# A nanobody against a Tenacibaculum pentapeptide repeat protein

The target is a pentapeptide repeat-containing protein from Tenacibaculum: MNDYYDNETFKKVAFTNDQISRSDFDFCIFENCDFSDMHIVNSEFLECEFIDCNLSNTRLKESSFKEVHFYSSKLLGIKFYEIDPFLLKINFTDCQVDYSSFYQLKMQNFQFVNCSVKEVDFTEANLQFSYFDDCDLLGSIFEASDLRNVNFKTARNFSIDLESNRVEKAIFSKDNVANLLEKYKIKIVS

The starting nanobody, numbered sequentially along its chain: QVQLQESGGGLVQAGGSLRLSCAASGRTPWLIAMGWYRQAPGKERELVATIYANGITEYADSVRGRFTIARDNAKNTVYLQMNSLNPEDTAVYYCNADVFSASRGEDIDYWGQGTQVTVSS

Computed backbone of the complex, before any changes:
């Protein structure tokens, strides 16, 4: 019995928890909305865009994100593992997702473009065919993650243990491939 | 939906080069991959080259080292540069786009109408 919204644009709307929860949004655009510290419970976002939004410390309990794109948005400290995994597909452009967790998430084909991805937990995540284009991965954790066919060519500051992750066909550049040797504490000169 | 328009086919002498283009128009939401397939007379359609949304490329063994697939993200266009062509490359070349659709809960393949490439000896 969710409320239903179709093809609407919400600009600078101050939602309450009840207004944004248990609601289905199809083809909706959220512009300059502040969801920080809110709870979005059992909502469905299908082909929605979030532009210049703040979702920091937002709880997304049992909400679903089906073909959702975040642009120029803050998503600090999000527990993505709380979301409904059914048909999950999210892309991020010009976003900050620092301190978030994608623990055990099935996130194949996720695109992160020009994002800050610092101190993020990707433990046991399935990232196959994802892209970290011009992203800062400082402090992010990849443990028992599926990184096959992930493009890291333009990613920075990552530390990935090749023996604890699946990395077949992952792409690194000549400039950043040395990051994979960090744990051995060797001196690399150019 | 997605519309695919191919161009660049034609007749070329063995050893020559051609560049195919495939422009995607319409709503191009959640692209997984674009690529090229070919079908010679009396044979089944076969994969030639694929470029994934994240930029990874894959090639059929028969064209590796001779063909190069590339994508212009700004124009949503994929190119196939075909060098050192031989008569065995003669076929109709089809553009393909593999797109995820959450509303249908599945991946959807879109195809172009095909462009003829003929390599004479």
């Amino acid at each position: 019995m969710n409320d239903y919204y179709d093809n609407e644009t919400f600009k600078k709307v101050a939602f309450t928890n009840d207004q944004i929860s248990r609601s289905d949004f199809d083809f909706c655009i959220f512009e300059n909305c502040d969801f920080s510290d809110m709870h979005i419970v059992n909502s469905e976002f299908l082909e929605c865009e979030f532009i210049d939004c703040n979702l920091s410390n937002t709880r997304l309990k049992e909400s679903s994100f089906k073909e959702v794109h975040f642009y120029s948005s803050k998503l600090l400290g999000i527990k993505f593992y709380e979301i409904d995994p059914f048909l999950l597909k999210i892309n991020f452009t010009d976003c900050q997702v620092d301190y978030s967790s994608f623990y055990q998430l099935k996130m194949q084909n996720f695109q992160f473009v020009n994002c800050s991805v610092k101190e993020v937990d990707f433990t046991e995540a399935n990232l196959q065919f994802s892209y970290f284009d011009d992203c800062d991965l400082l402090g992010s954790i990849f443990e028992a993650s599926d990184l096959r066919n992930v493009n890291f060519k333009t990613a920075r500051n990552f530390s990935i243990d090749l023996e604890s992750n699946r990395v077949e066909k992952a792409i690194f550049s000549k400039d950043n491939v040395a990051n994979l040797l960090e744990k051995y504490k060797i001196k690399i000169v150019s | 939906q997605v519309q695919l328009q191919e161009s660049g086919g034609g007749l070329v002498q063995a050893g020559g080069s051609l560049r195919l283009s495939c422009a995607a128009s319409g709503r191009t939401p959640w692209l997984i991959a674009m690529g090229w397939y070919r079908q010679a007379p009396g044979k089944e359609r076969e994969l030639v080259a694929t470029i994934y949304a994240n930029g990874i490329t894959e090639y059929a063994d028969s064209v590796r080292g001779r063909f190069t697939i590339a994508r212009d993200n700004a124009k949503n266009t994929v190119y196939l540069q075909m060098n050192s062509l031989n008569p065995e490359d003669t076929a109709v070349y089809y553009c393909n786009a593999d797109v995820f659709s959450a509303s249908r809960g599945e991946d959807i393949d879109y195809w172009g109408q095909g462009t003829q490439v003929t390599v004479s000896s």

All structures and binding outcomes here are computed predictions, not measurements.

## CDR1 and the aromatic contacts

What is the likely effect of R27K with F100I in the binder? A large predicted loss, with no reliable placement on the target. R27 only grazes target F27 and E47, while F100 lies against target E67, L87 and K89. Isoleucine may not cover that surface as a flat ring does, although either substitution could be responsible.

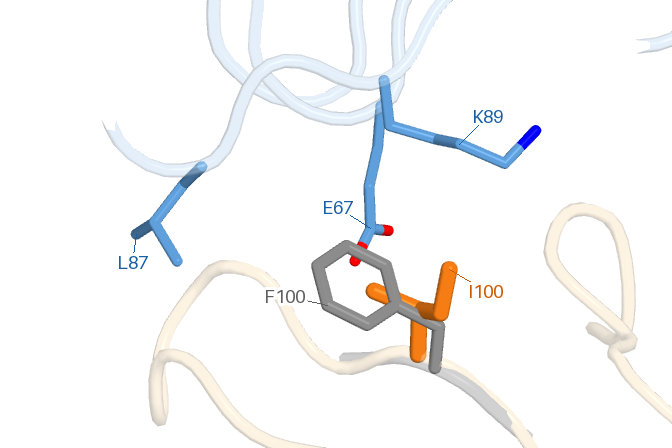
F100I beside target E67, L87 and K89, with the old side chain gray, the new one orange and target residues blue. The close-ups each come from a single predicted structure, whose polar contacts are dashed; the text counts only contacts that most of the models share.

Is R27N with N54M a gain, a loss or neutral? A large predicted loss, again without a dependable complex. Binder N54 hydrogen-bonds to the backbone of target F129, S130 and N149. Methionine lacks the amide for those bonds, a plausible cost alongside the charge removed at 27.

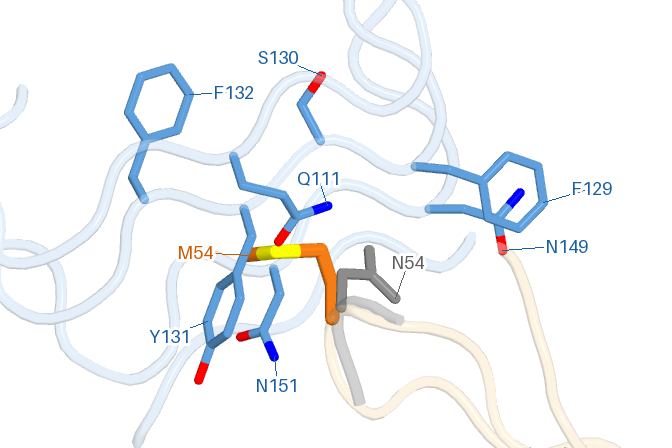
N54M, overlaid on the earlier pose, near target F129, S130, N149 and N151.

Should R27T with Y52I go into affinity maturation? No; predicted binding falls sharply and the docking becomes uncertain. Binder Y52 rests on target F129, an aromatic pairing that isoleucine may imitate poorly. R27 changes too, so the starting design remains the current lead with the cause unresolved.

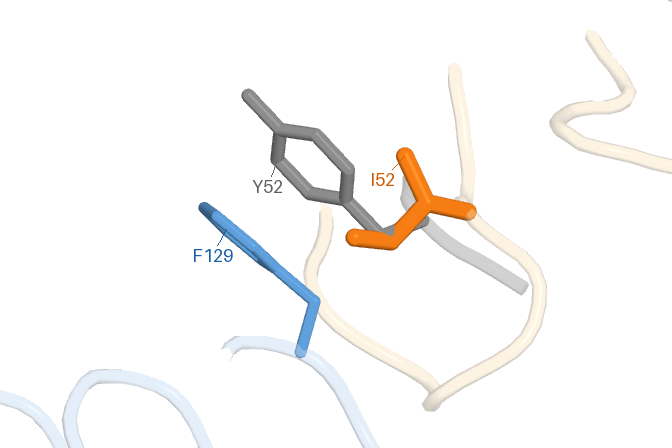
Y52I beside target F129.

What should we expect from P29K with D98L? A predicted gain, and this pair becomes the current lead. Neither original residue holds a steady contact, but K29 forms a salt bridge with target E49 and a hydrogen bond to target Y71. Lysine's reach and charge suit that acidic spot. L98 still has no lasting contact, though it could contribute indirectly.

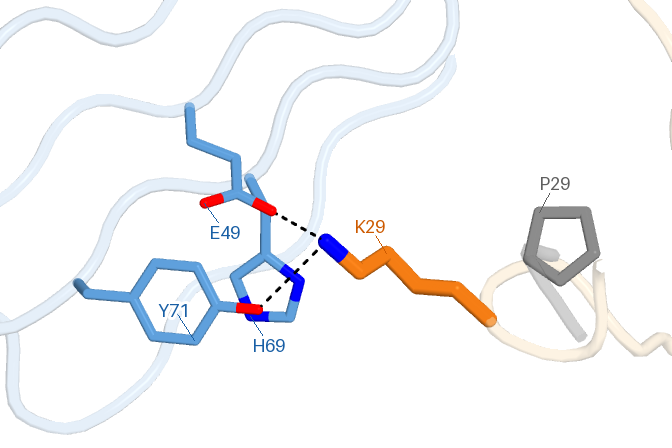
P29K near target E49, H69 and Y71.

## CDR2 and CDR3

How would you classify E58S with F100Y? As a large predicted loss, with no convincing bound arrangement. Binder E58, salt-bridged to target K169 at the start, only brushes it and N149 in the current lead. Serine gives up that charge, while tyrosine adds a hydroxyl near target L87; either could matter.

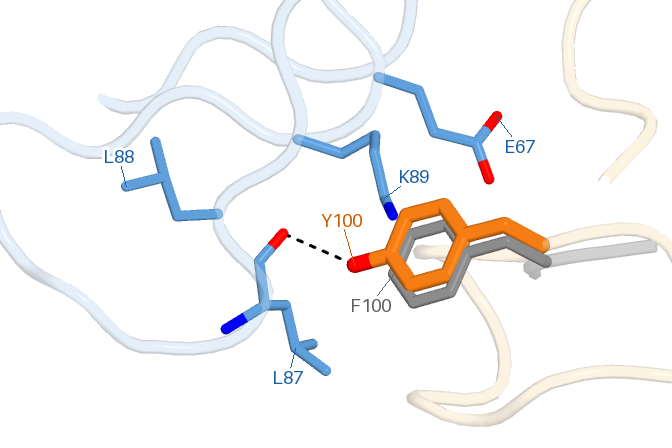
F100Y among target E67, L87, L88 and K89.

Is A53Y with F100L worth carrying forward? No; modelled binding is far worse, and the nanobody finds no reliable position. Binder A53 sits at the fringe of target Q111 and Y131, where a large ring may not fit. Leucine at 100 stays hydrophobic but surrenders the aromatic face.

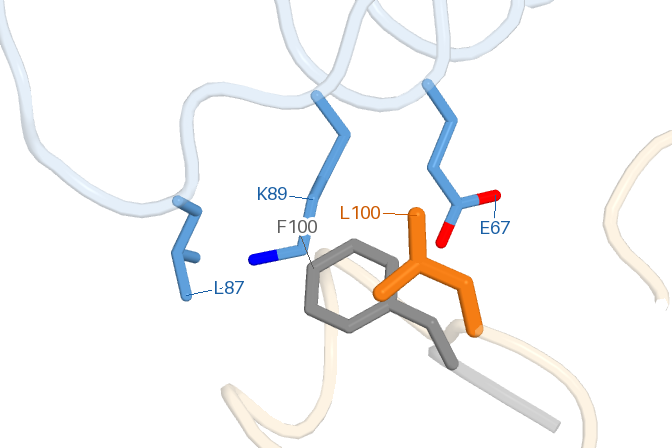
F100L beside target E67, L87 and K89.

What is I56L with S101G likely to do? It brings a large predicted loss. L56 keeps isoleucine's contacts with target N149 and I171 and adds F129, while position 101 still skims target E67. However, binder A102 loses its packing against target K66. Glycine may loosen CDR3, but the contacts hardly explain so large a drop.

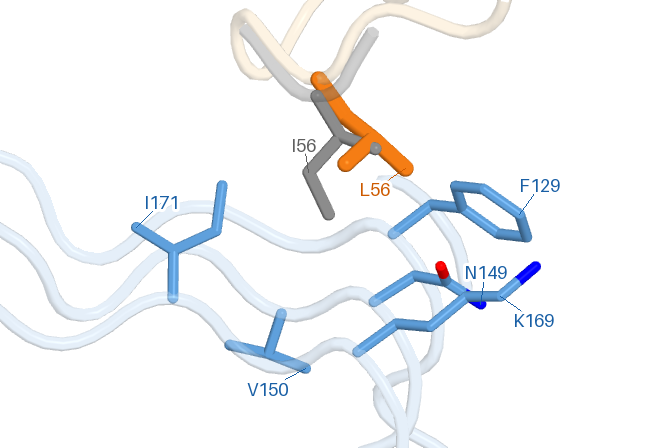
I56L near target F129, N149 and I171.

Does I56L with A102Y count as gain, loss or neutral? A large predicted loss, this time without a trustworthy complex. Binder A102 nestles against target K66, E67 and L87, and its backbone hydrogen-bonds to E67. Such a close approach probably leaves little room for tyrosine, although I56L is under suspicion too.

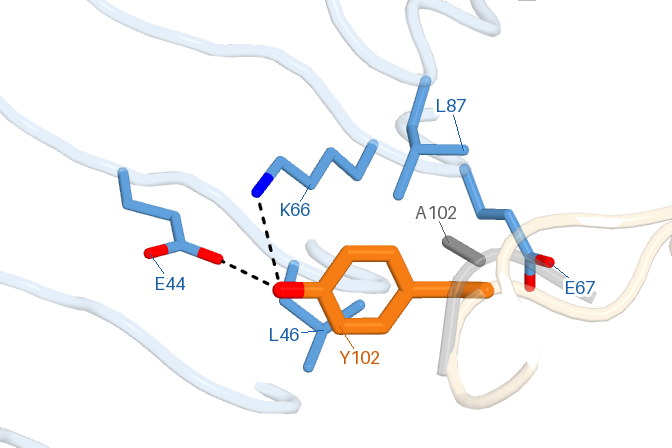
A102Y near target K66, E67 and L87.

Should we keep F100W with G105V? No; predicted binding drops steeply and the placement is unresolved. Binder F100 and G105 both border target L87, the glycine only lightly. Enlarging both may crowd this patch, and valine also restricts the backbone.

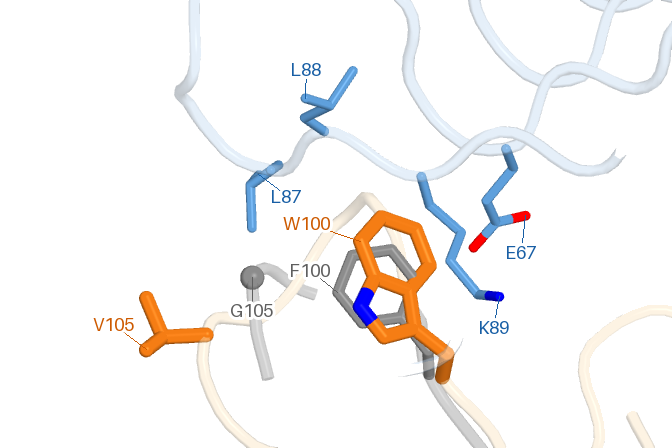
F100W and G105V around target E67, L87 and K89.

What follows from K29S with F100Y? A predicted loss, though a more moderate one. S29 gives up the bonds to target E49 and Y71 and merely grazes N91. Y100 keeps phenylalanine's packing and adds a hydrogen bond to the backbone of target L87. Tyrosine can therefore be accommodated, and the missing lysine is a plausible cause.

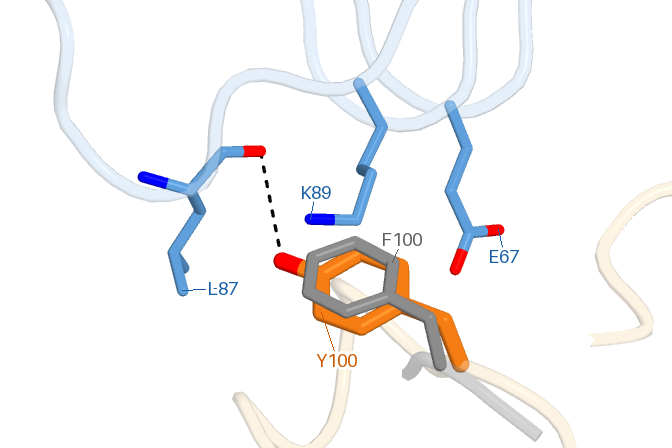
F100Y against target E67, L87 and K89.

## The loops around target F129 and L87

Where would you place Y52P with N54Y: gain, loss or neutral? It is a large predicted loss, with no credible docking. Proline removes the ring that meets target F129 and constrains CDR2. Tyrosine replaces the compact amide that bonds to the target backbone and fits against target Y131 and N151. Either could unseat the loop.

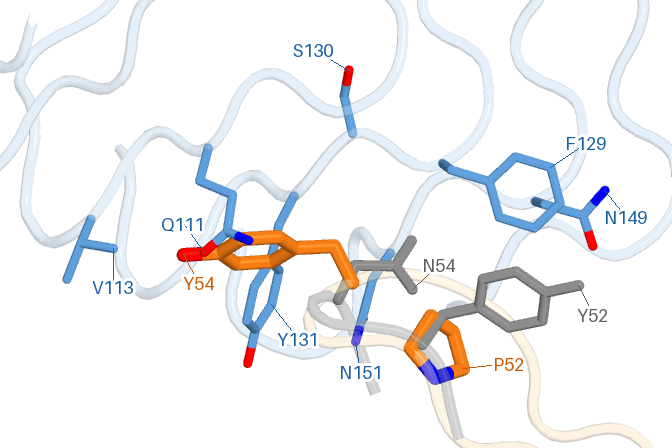
N54Y and Y52P, overlaid on the earlier pose, near target F129, S130, Y131 and N149.

Does A102N with G105T belong in the next round? No; binding is predicted to be much weaker, and the bound geometry is unclear. Both substitutions put larger, polar groups beside target L87. They may crowd it or be shielded from water without finding bonding partners.

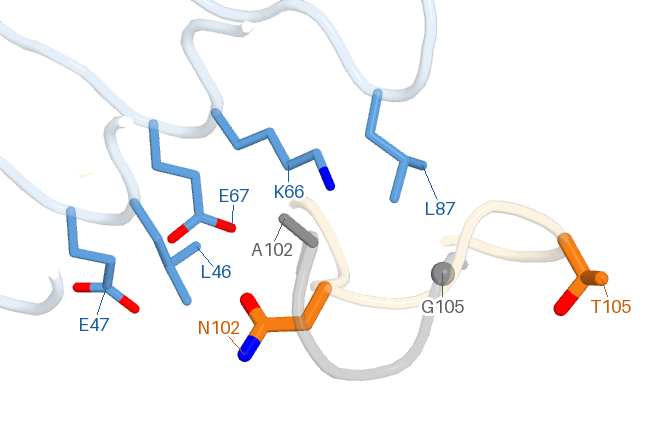
A102N and G105T, overlaid on the earlier pose, near target K66, E67 and L87.

What is the likely result of Y52L with E58D? A large predicted loss, with no settled complex. Leucine preserves hydrophobicity beside target F129, and aspartate preserves charge near target K169. The ring's shape or the acid's reach may matter more than those shared properties.

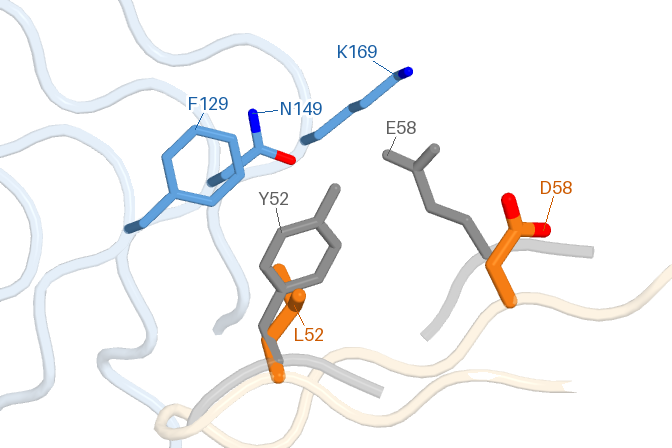
Y52L and E58D near target F129, N149 and K169.

Is I32L with G105I a gain, a loss or neither? A large predicted loss. Binder position 32 moves from a glancing touch to packing on target N109, while I105 stays at the margin of target L87. Binder A102 loses its own L87 contact, which hints that CDR3 shifts.

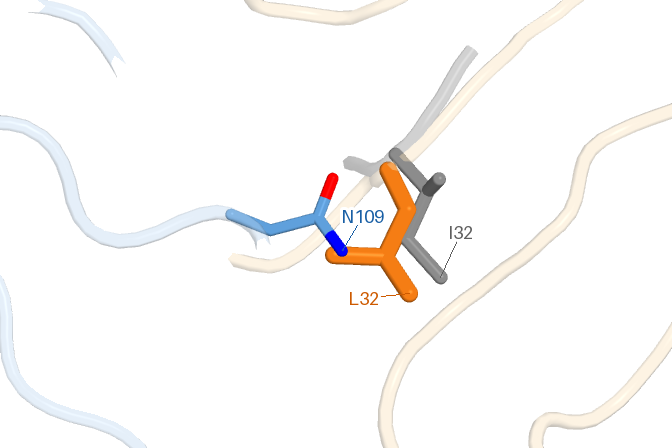
I32L beside target N109.

Would you advance N54Q with E58H? No; the prediction is far worse and offers no firm placement. Glutamine keeps the amide, but its extra carbon may misalign the bonds to the backbone of target F129, S130 and N149. Histidine also removes the negative charge near target K169.

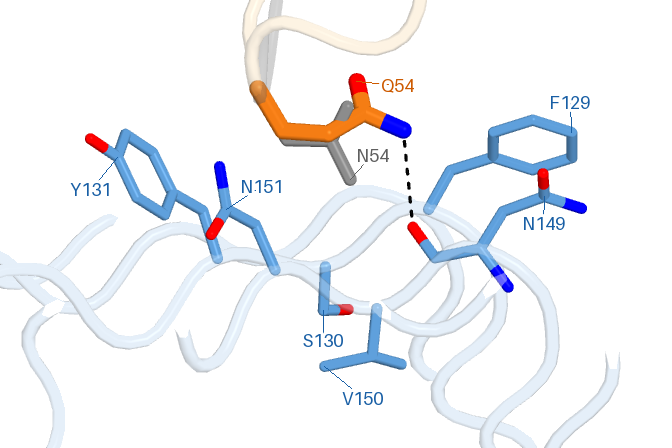
N54Q near target F129, S130, N149 and N151.

What do you expect of Y52F with G105L? A large predicted loss. F52 still lies on target F129, and L105 packs against target F86 and L87, where glycine made only slight contact. These contacts do not explain the result; the tyrosine hydroxyl or glycine's backbone freedom may be needed.

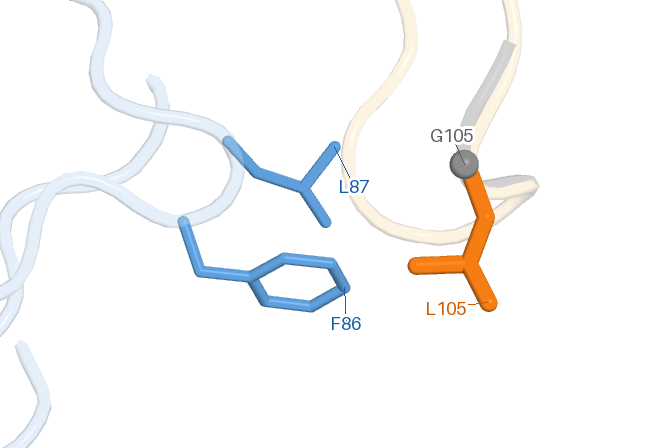
G105L beside target F86 and L87.

How should we label Y52K with A53P? As a large predicted loss, with the binding mode undetermined. Lysine puts a flexible, charged chain where a ring meets target F129. Proline, near target Q111, may also distort the turn that presents binder N54.

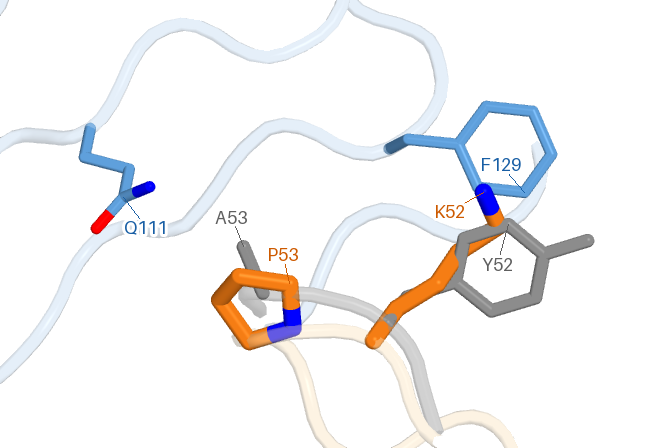
A53P and Y52K near target Q111 and F129.

## CDR1 and the tip of CDR3

Should W30F with S103R go into affinity maturation? Yes; it is predicted to improve binding and becomes the current lead. F30 retains tryptophan's contacts with target E67, V68, K89, I90 and N91. Where S103 has no steady partner, R103 forms salt bridges with target D26 and E47 and packs against L46 and E47. Arginine suits this acidic patch, though its share of the gain is not isolated.

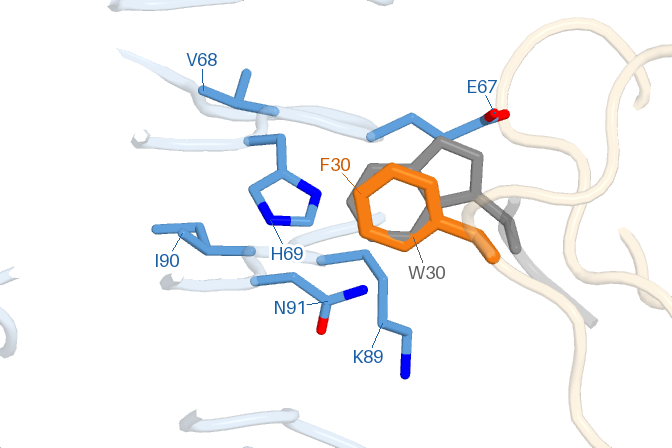
W30F among target E67, V68, K89, I90 and N91.

## What this target wants

The best design carries P29K, W30F, D98L and S103R, and is predicted to bind far better than the start, with a confidently modelled interface: QVQLQESGGGLVQAGGSLRLSCAASGRTKFLIAMGWYRQAPGKERELVATIYANGITEYADSVRGRFTIARDNAKNTVYLQMNSLNPEDTAVYYCNALVFSARRGEDIDYWGQGTQVTVSS

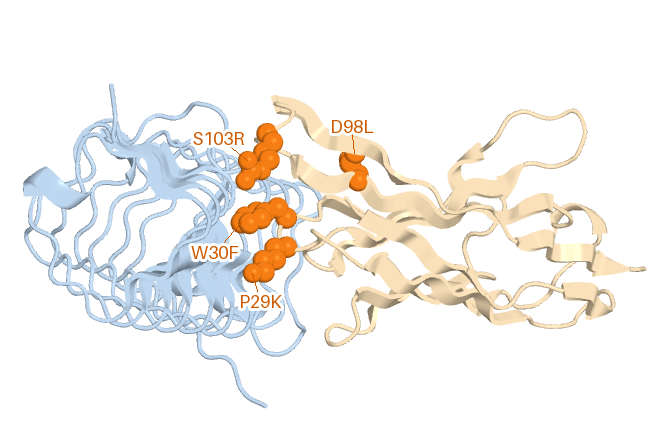
The final complex, with the target pale blue, the binder pale orange and side chains that differ from the start as orange spheres.

The predictions favor long, positive side chains facing the target's acids. In this design, binder R27 pairs with target E47, K29 with E49, and R103 with D26 and E47.

They also favor keeping the central contacts. Binder positions 30 and 100 present aromatic rings to the surface around target E67 and K89, and the small A102 lets its backbone bond to E67. In CDR2, Y52 meets target F129, N54 bonds to the target backbone, and I56 covers target N149 and I171.

The changes to avoid appear to be added bulk at binder 53, 102 and 105, loss of the ring at 52 or 100, and replacement of N54. Even conservative swaps, and some that add contacts, accompany predicted losses. Because every step pairs two substitutions, these preferences remain inferences about the individual positions.